# Varying a minibinder against a plane tree protein

The target is a putative invertase inhibitor from Platanus acerifolia.

Target sequence: ADIVQGTCKKVAQRSPNVNYDFCVKSLGADPKSHTADLQGLGVISANLAIQHGSKIQTFIGRILKSKVDPALKKYLNDCVGLYADAKSSVQEAIADFKSKDYASANVKMSAALDDSVTCEDGFKEKKGIVSPVTKENKDYVQLTAISLAITKLLGA

Starting binder sequence: MARFRAVLIIRIDGREYFLNVIVTPSGRLSIRLRRPDDDLRIYRIGGDEFDEFRRRIAAAAEGSLEALRRIYEEYRDEIIRRAREIVEEE

Here is the predicted structure of the unmutated complex.
């Protein structure tokens, strides 16, 4: 079986948060995934998370420049800051992957995942507001969870 | 950027857990516990039960990292104890 498909089966079994089809489509969209080893797939998913997180920050930035409900502004600003931290964490995790420090990569990918959840959960604190980024946050969680699961497959 | 972040690795019944305490840019407190290999199982700590900690963090909104850390240190053991209780109830 294709290394992407085989890895995504193991990832989805370990991490119910990760949809198999999402995993295959996401990793498979990167041409380098088909010749990657397991470590390489972990790095590819981490890079995809960085790209997706940057799109989320840009999207939120556009909302904040518009006429935004003041009730949303606080939580949107939180998300921008959290995704900035998450990007740094994922960049460090990629370095950890490359140095084969999978325990450290796991911790940093976990921190990035938690930042996305923290962003989404903020919108639940006030009645009458709805997160404009629920889908995007869920996708980010899946991308980071793929890397997390791979650190465990590598012995973390 | 978060105003404060603490990540602890704690051992409960022979298993390691990540305890993640975040103070968001707006001063919101988030406390999460999870296993390294279980990205769906997030134990949310401190719903209503850490109201005083939450209040003190919000009041320190002037944002000195040192002030936030000192408040966190006062509650760290209670948070760890609650994390153990949650895991043991499972």
């Amino acid at each position: 079986a294709d290394i992407v498909q085989g890895t995504c089966k193991k990832v989805a079994q370990r991490s119910p948060n990760v949809n198999y089809d999402f995993c295959v489509k996401s990793l498979g969209a990167d041409p380098k995934s088909h010749t990657a080893d397991l470590q390489g797939l972990g790095v590819i998913s981490a890079n995809l998370a960085i790209q997706h997180g940057s799109k989320i920050q840009t999207f939120i930035g556009r909302i904040l420049k518009s006429k935004v409900d003041p009730a949303l502004k606080k939580y949107l600003n939180d998300c921008v800051g959290l995704y900035a931290d998450a990007k740094s964490s994922v960049q460090e995790a990629i370095a950890d992957f490359k140095s084969k420090d999978y325990a450290s990569a796991n911790v940093k990918m976990s921190a990035a995942l938690d930042d996305s959840v923290t962003c989404e959960d903020g919108f639940k604190e006030k009645k009458g507001i709805v997160s404009p980024v629920t889908k995007e946050n869920k996708d980010y969680v899946q991308l980071t969870a793929i890397s997390l699961a791979i650190t465990k497959l590598l012995g973390a | 950027m978060a105003r404060f972040r603490a990540v602890l690795i704690i051992r409960i019944d022979g298993r390691e857990y990540f305890l993640n305490v975040i103070v968001t840019p707006s001063g919101r407190l988030s406390i999460r516990l999870r296993r390294p290999d279980d990205d769906l199982r997030i134990y949310r700590i401190g719903g209503d039960e850490f109201d005083e900690f939450r209040r003190r963090i919000a009041a320190a909104a002037e944002g000195s990292l040192e002030a936030l850390r000192r408040i966190y240190e006062e509650y760290r053991d209670e948070i760890i104890r609650r994390a153990r209780e949650i895991v043991e109830e499972e």

All structures and binding outcomes here are computed predictions, and none has been tested by experiment.

1. Q: True or false: M1Y with S26Q is predicted to strengthen binding. A: False; predicted binding gets weaker, so the starting design stays. Both mutations sit in binder loops. Y1 keeps methionine's contact with target D85, touches A84 and adds a backbone hydrogen bond to G81. Q26 keeps the backbone hydrogen bond to target D78 but loses the one from serine's side chain. Binder R44 also loses its salt bridge to target D121. The contacts do not single out a cause.

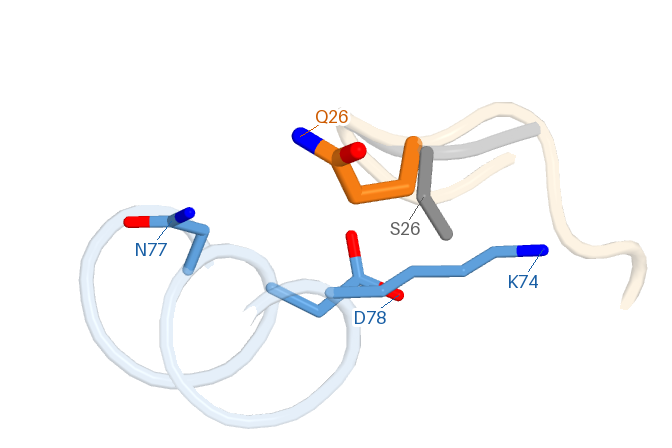
S26Q near target K74, N77 and D78, with the old side chain in gray, the new one in orange and target residues in blue. These views use one predicted model apiece and draw its polar contacts as dashes; the text counts only contacts that most of the models share.

2. Q: Is R5F positive, negative or null for predicted affinity? A: Null, most likely, and it is not kept. On the binder's first strand, R5 forms salt bridges with target D85 and D115, whereas phenylalanine makes no lasting contact. New packing elsewhere, including binder F18 against target A111, may offset the loss.

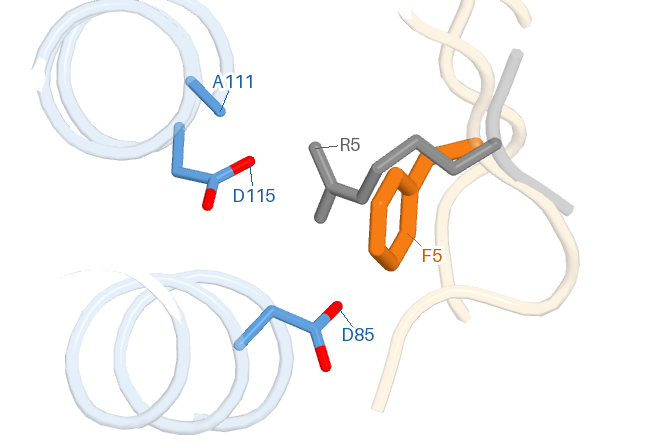
R5F beside target D85, A111 and D115.

3. Q: Is the D39P variant expected to bind better, worse or the same as the best design so far? A: Better, and D39P is carried forward. The aspartate in this binder loop only grazes the target, while proline rests against target S15, A145 and L148. A nonpolar ring probably suits this largely hydrophobic patch better than a charge does, and it may also stiffen the loop.

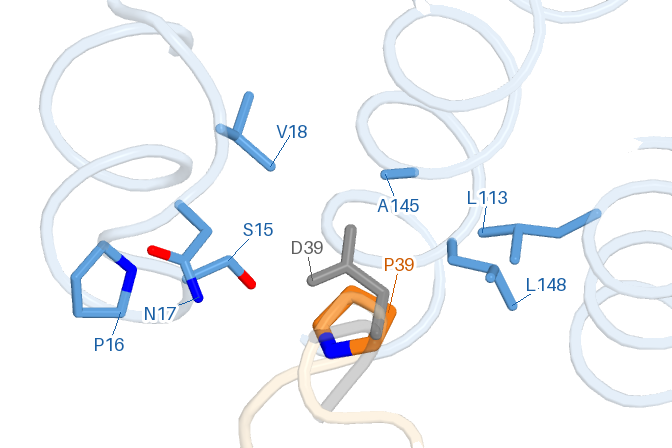
D39P among target residues including S15, A145 and L148.

4. Q: Does the design with A2H and L40S outperform the best design so far? A: No, it is predicted to underperform, and both mutations are dropped. Near the binder's N terminus, H2 adds hydrogen bonds to target D85 and D115. At loop position 40, leucine lies against target N17, V18 and A145, but serine touches only P16. The lost packing may outweigh the new bonds, though neither mutation is tested alone.

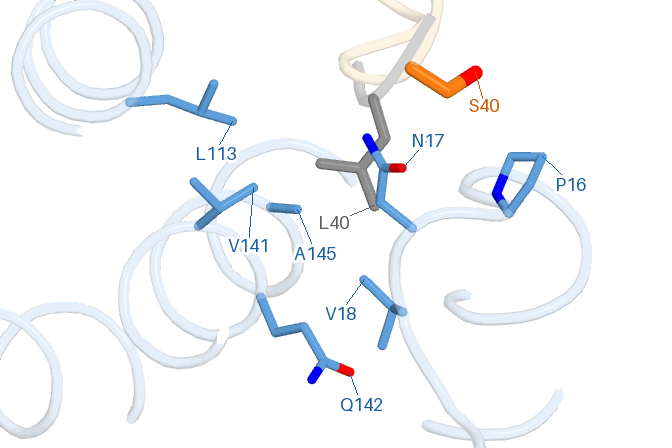
L40S with nearby target residues, including P16, N17, V18 and A145.

5. Q: Would F18I with A58R be expected to raise or lower binding relative to the best design so far? A: Raise it, most likely, so both are kept. On the binder's second strand, F18 leans on target S110, while I18 meets V107, a natural partner for a branched hydrophobic side chain. Position 58, in the binder's first helix, has no stable contact before or after. That makes F18I the easier explanation, but the gain belongs to the pair.

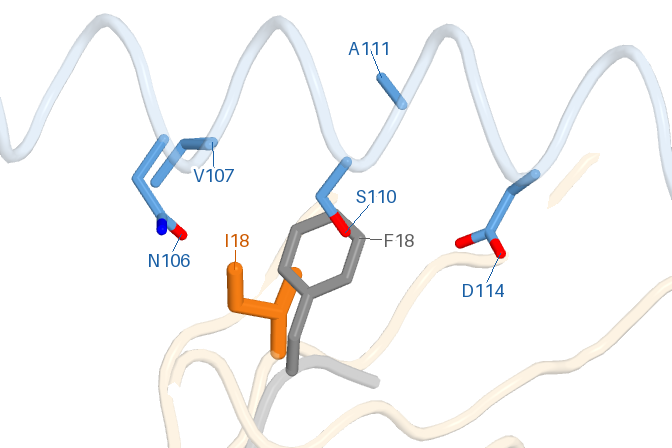
F18I facing target N106, V107, S110, A111 and D114.

6. Q: Would V7I with R32L bind any differently from the best design so far? A: Yes, more strongly in the prediction, and both are carried forward. Binder position 7, on the first strand, only brushes the target either way. On the third strand, L32 gives up arginine's salt bridge to target D121 and its contacts with T118, but stays against D114 and V117. Leucine may cover the valine without the cost of partly burying a charge, although V7I could also contribute.

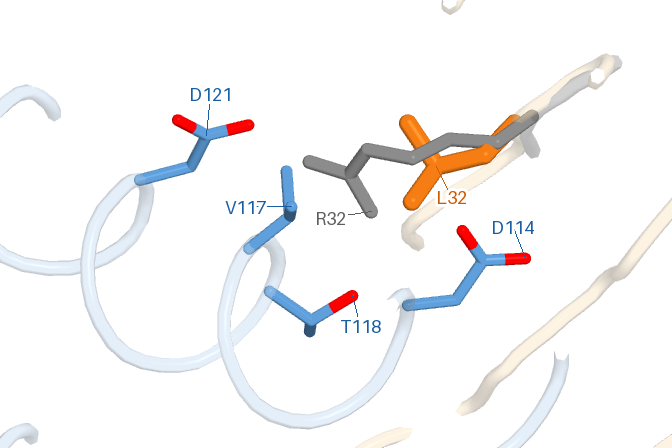
R32L alongside target D114, V117, T118 and D121.

7. Q: True or false: R28T with S30T strengthens modelled binding. A: False; it is essentially unchanged, and neither is kept. Both lie on the binder's third strand. T28 loses arginine's salt bridge to target D78 and its hydrogen bond to the T118 backbone, yet still touches G122 and E125. T30 retains a hydroxyl and, like serine, hydrogen bonds to target T118. Added packing, such as binder T24 on target L82, may compensate.

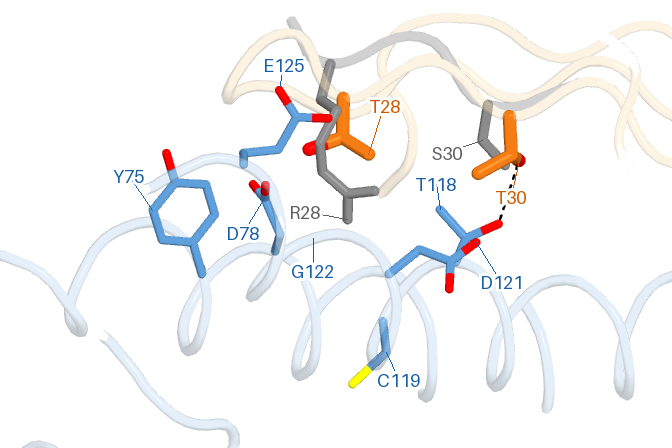
R28T and S30T with target residues including D78, T118, G122 and E125.

8. Q: How does R34V with Y75F rate for predicted affinity: positive, negative or null? A: Null, most likely, so the best design so far stands. From the third strand, binder R34 forms a salt bridge with target D114, bonds to the S110 backbone and touches L113. Valine hardly reaches this surface, but binder I42 picks up the contact with L113, perhaps softening the loss. Binder position 75, in the second helix, stays out of the interface.

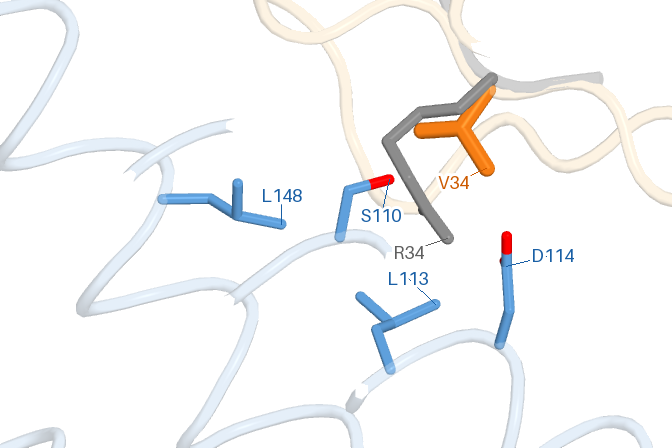
R34V near target S110, L113, D114 and L148.

9. Q: Is the design with S26K and P36V better, worse or the same as the best design so far? A: The same in predicted binding, and neither loop mutation is adopted. K26 trades serine's side-chain hydrogen bond to target D78 for packing against N77 and D78, while the backbone bond survives. V36 settles against target K152, which proline only skims, but binder P39 slips off target A145. These small changes may cancel.

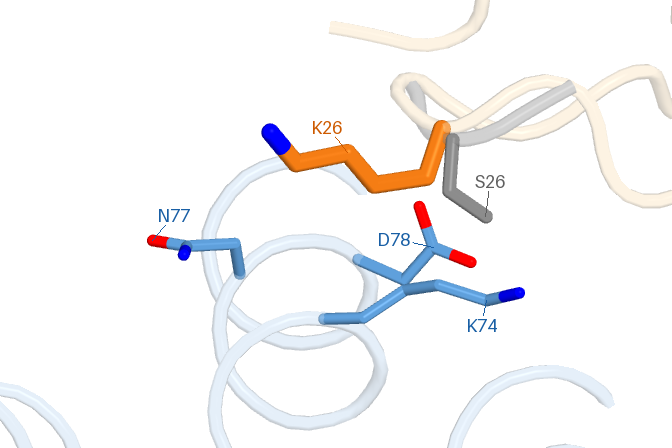
S26K next to target K74, N77 and D78.

10. Q: Does R5I with T24H outperform the best design so far at binding? A: No, it is predicted to do far worse, and both are discarded. On the second strand, binder T24 hydrogen bonds to target D78; the bulkier histidine lies against L82 and T118 instead. I5 loses the salt bridges to target D85 and D115, and binder A2 loses its backbone bond to D85. Since R5F gives up the same bridges with little effect, T24H is the likelier cause, though it is not isolated.

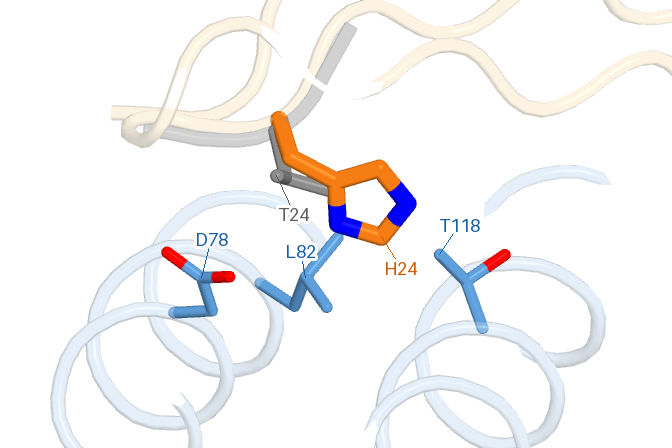
T24H with target D78, L82 and T118.

11. Q: Relative to the best design so far, would R34Q with R44N be expected to raise or lower binding? A: Lower it slightly, most likely, so both arginines stay. Q34 replaces the salt bridge to target D114 with a hydrogen bond and still bonds to S110. On the binder's fourth strand, N44 makes the same exchange at target D121. Neutral amides may hold this acidic surface less well, and the tolerance of V34 in design 8 points tentatively to position 44.

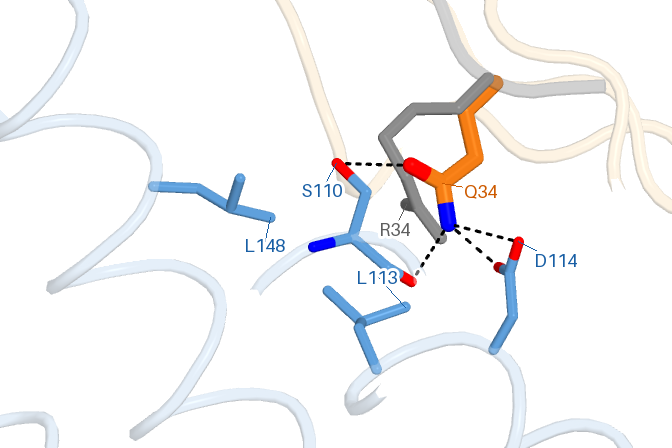
R34Q beside target S110, L113, D114 and L148.

12. Q: Would A2V with L32R bind any differently from the best design so far? A: Yes, more weakly by prediction, and neither is retained. V2 touches target L82 and D85 but lacks alanine's backbone hydrogen bond to D85. R32 recovers its salt bridge to target D121 and its hydrogen bond to T118. The result fits a preference for leucine at binder position 32, as in design 6, but each comparison includes a second mutation.

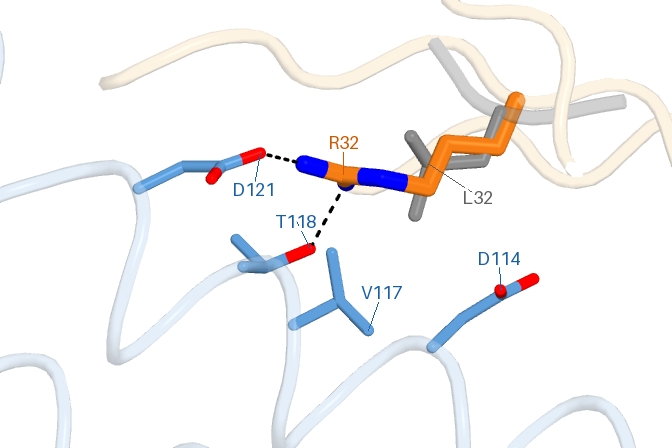
L32R facing target D114, V117, T118 and D121.

13. Q: True or false: R28T alone improves predicted binding. A: False; it stays about level, and R28 remains. Threonine keeps a contact with target E125 while losing arginine's links to D78, T118 and G122. As in design 7, binder I22 and T24 gain packing against target T118 and L82 respectively, suggesting that neighbours can make up for a shorter side chain.

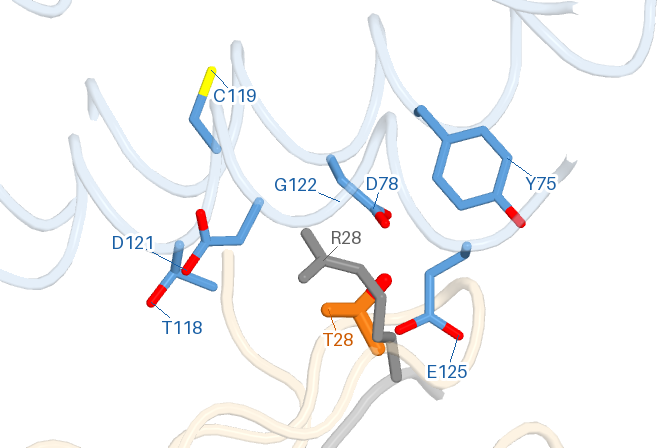
R28T among target residues including D78, T118, G122 and E125.

14. Q: Would you rate D48E with R58E as positive, negative or null for computed affinity? A: Null, most likely, and neither is taken forward. Binder loop position 48 makes no lasting contact with either acid in place. R58 sits near the similarly charged target K74 in the best design so far, and E58 removes that pairing without forming a contact. Any repulsion there is probably minor.

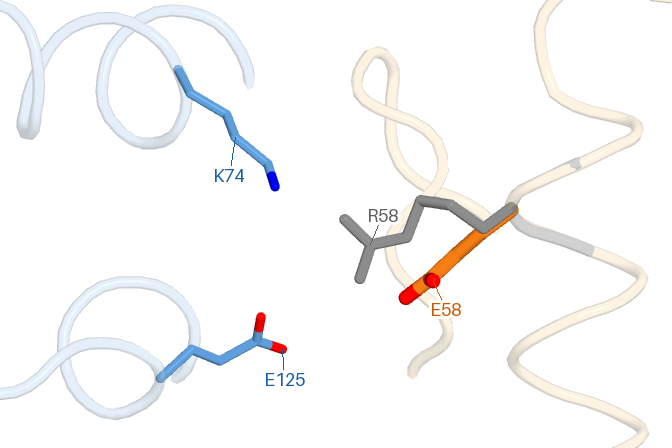
R58E with target K74 and E125.

15. Q: Is S26K alone better, worse or the same as the best design so far? A: The same in modelled binding, so S26 stays. Lysine again lies along target K74, N77 and D78 and preserves the backbone hydrogen bond to D78. Serine's hydroxyl therefore looks replaceable, and its loss alone is unlikely to explain design 1.

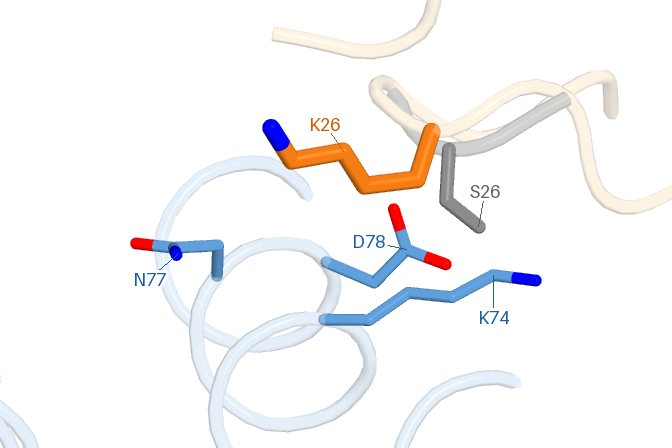
S26K as a single mutation, near target K74, N77 and D78.

16. Q: Does the R28H variant outperform the best design so far? A: No, they are predicted to perform alike, and it is not kept. Histidine gives up arginine's bonds to target D78 and T118, resting against D121, G122 and E125 and hydrogen bonding to E125. Three quite different side chains fare similarly here, so binder position 28 appears permissive.

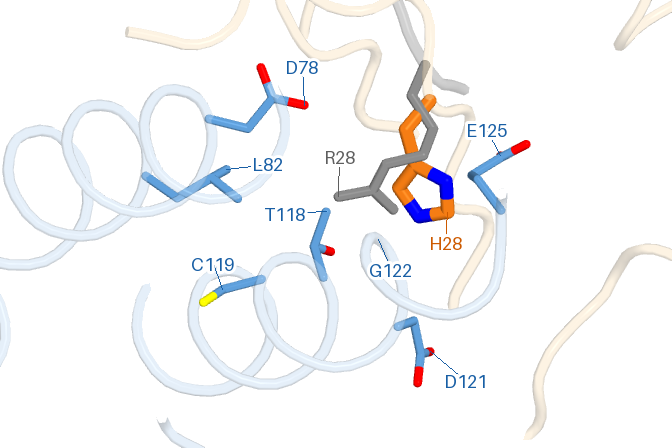
R28H with target residues including D78, D121, G122 and E125.

17. Q: Would I18L with R34V be expected to raise or lower binding against the best design so far? A: Neither; binding would likely be unchanged, and the pair is left out. L18 touches target V107 as isoleucine does, consistent with either aliphatic side chain serving. V34 again loses arginine's bonds to target S110 and D114, which supports the idea that they are dispensable.

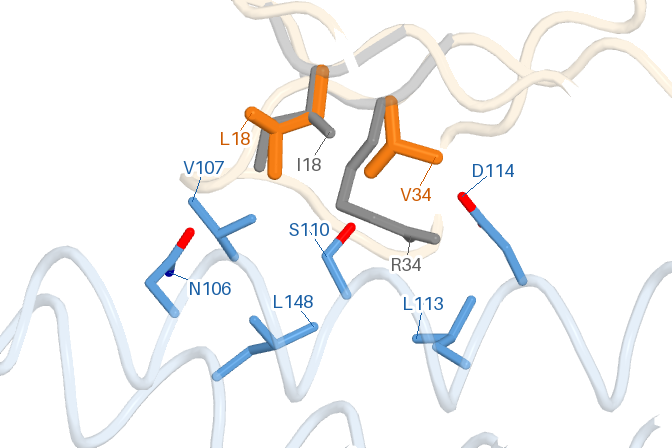
I18L and R34V near target residues including V107, S110, L113 and D114.

The best design overall is design 6, which carries V7I, F18I, R32L, D39P and A58R and is predicted to bind far better than the start.

Final binder sequence: MARFRAILIIRIDGREYILNVIVTPSGRLSILLRRPDDPLRIYRIGGDEFDEFRRRIRAAAEGSLEALRRIYEEYRDEIIRRAREIVEEE

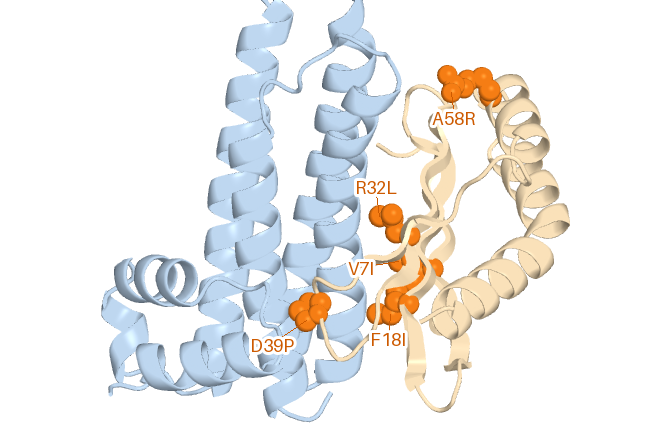
The whole final complex, with the target in pale blue, the binder in pale orange and side chains that differ from the start as orange spheres.

For this target, the predictions favor compact nonpolar side chains over its hydrophobic patches. The clearest case is binder P39 against target S15, A145 and L148. Paired mutations also support leucine at binder position 40 beside target V18 and A145, isoleucine or leucine at 18 against target V107, and leucine at 32 over target V117.

Around that packing, they favor keeping polar links to the target's acids: binder T24 to D78, the binder A2 backbone to D85 and, more tentatively, binder R44 to D121. Other salt bridges appear optional, since binder positions 5, 28 and 34 can each lose arginine with little predicted effect, and position 26 accepts serine or lysine. The changes to avoid, all seen only in pairs, are a small polar residue at 40, a return to arginine at 32, larger residues at 1 or 2 and, above all, histidine at 24 together with isoleucine at 5.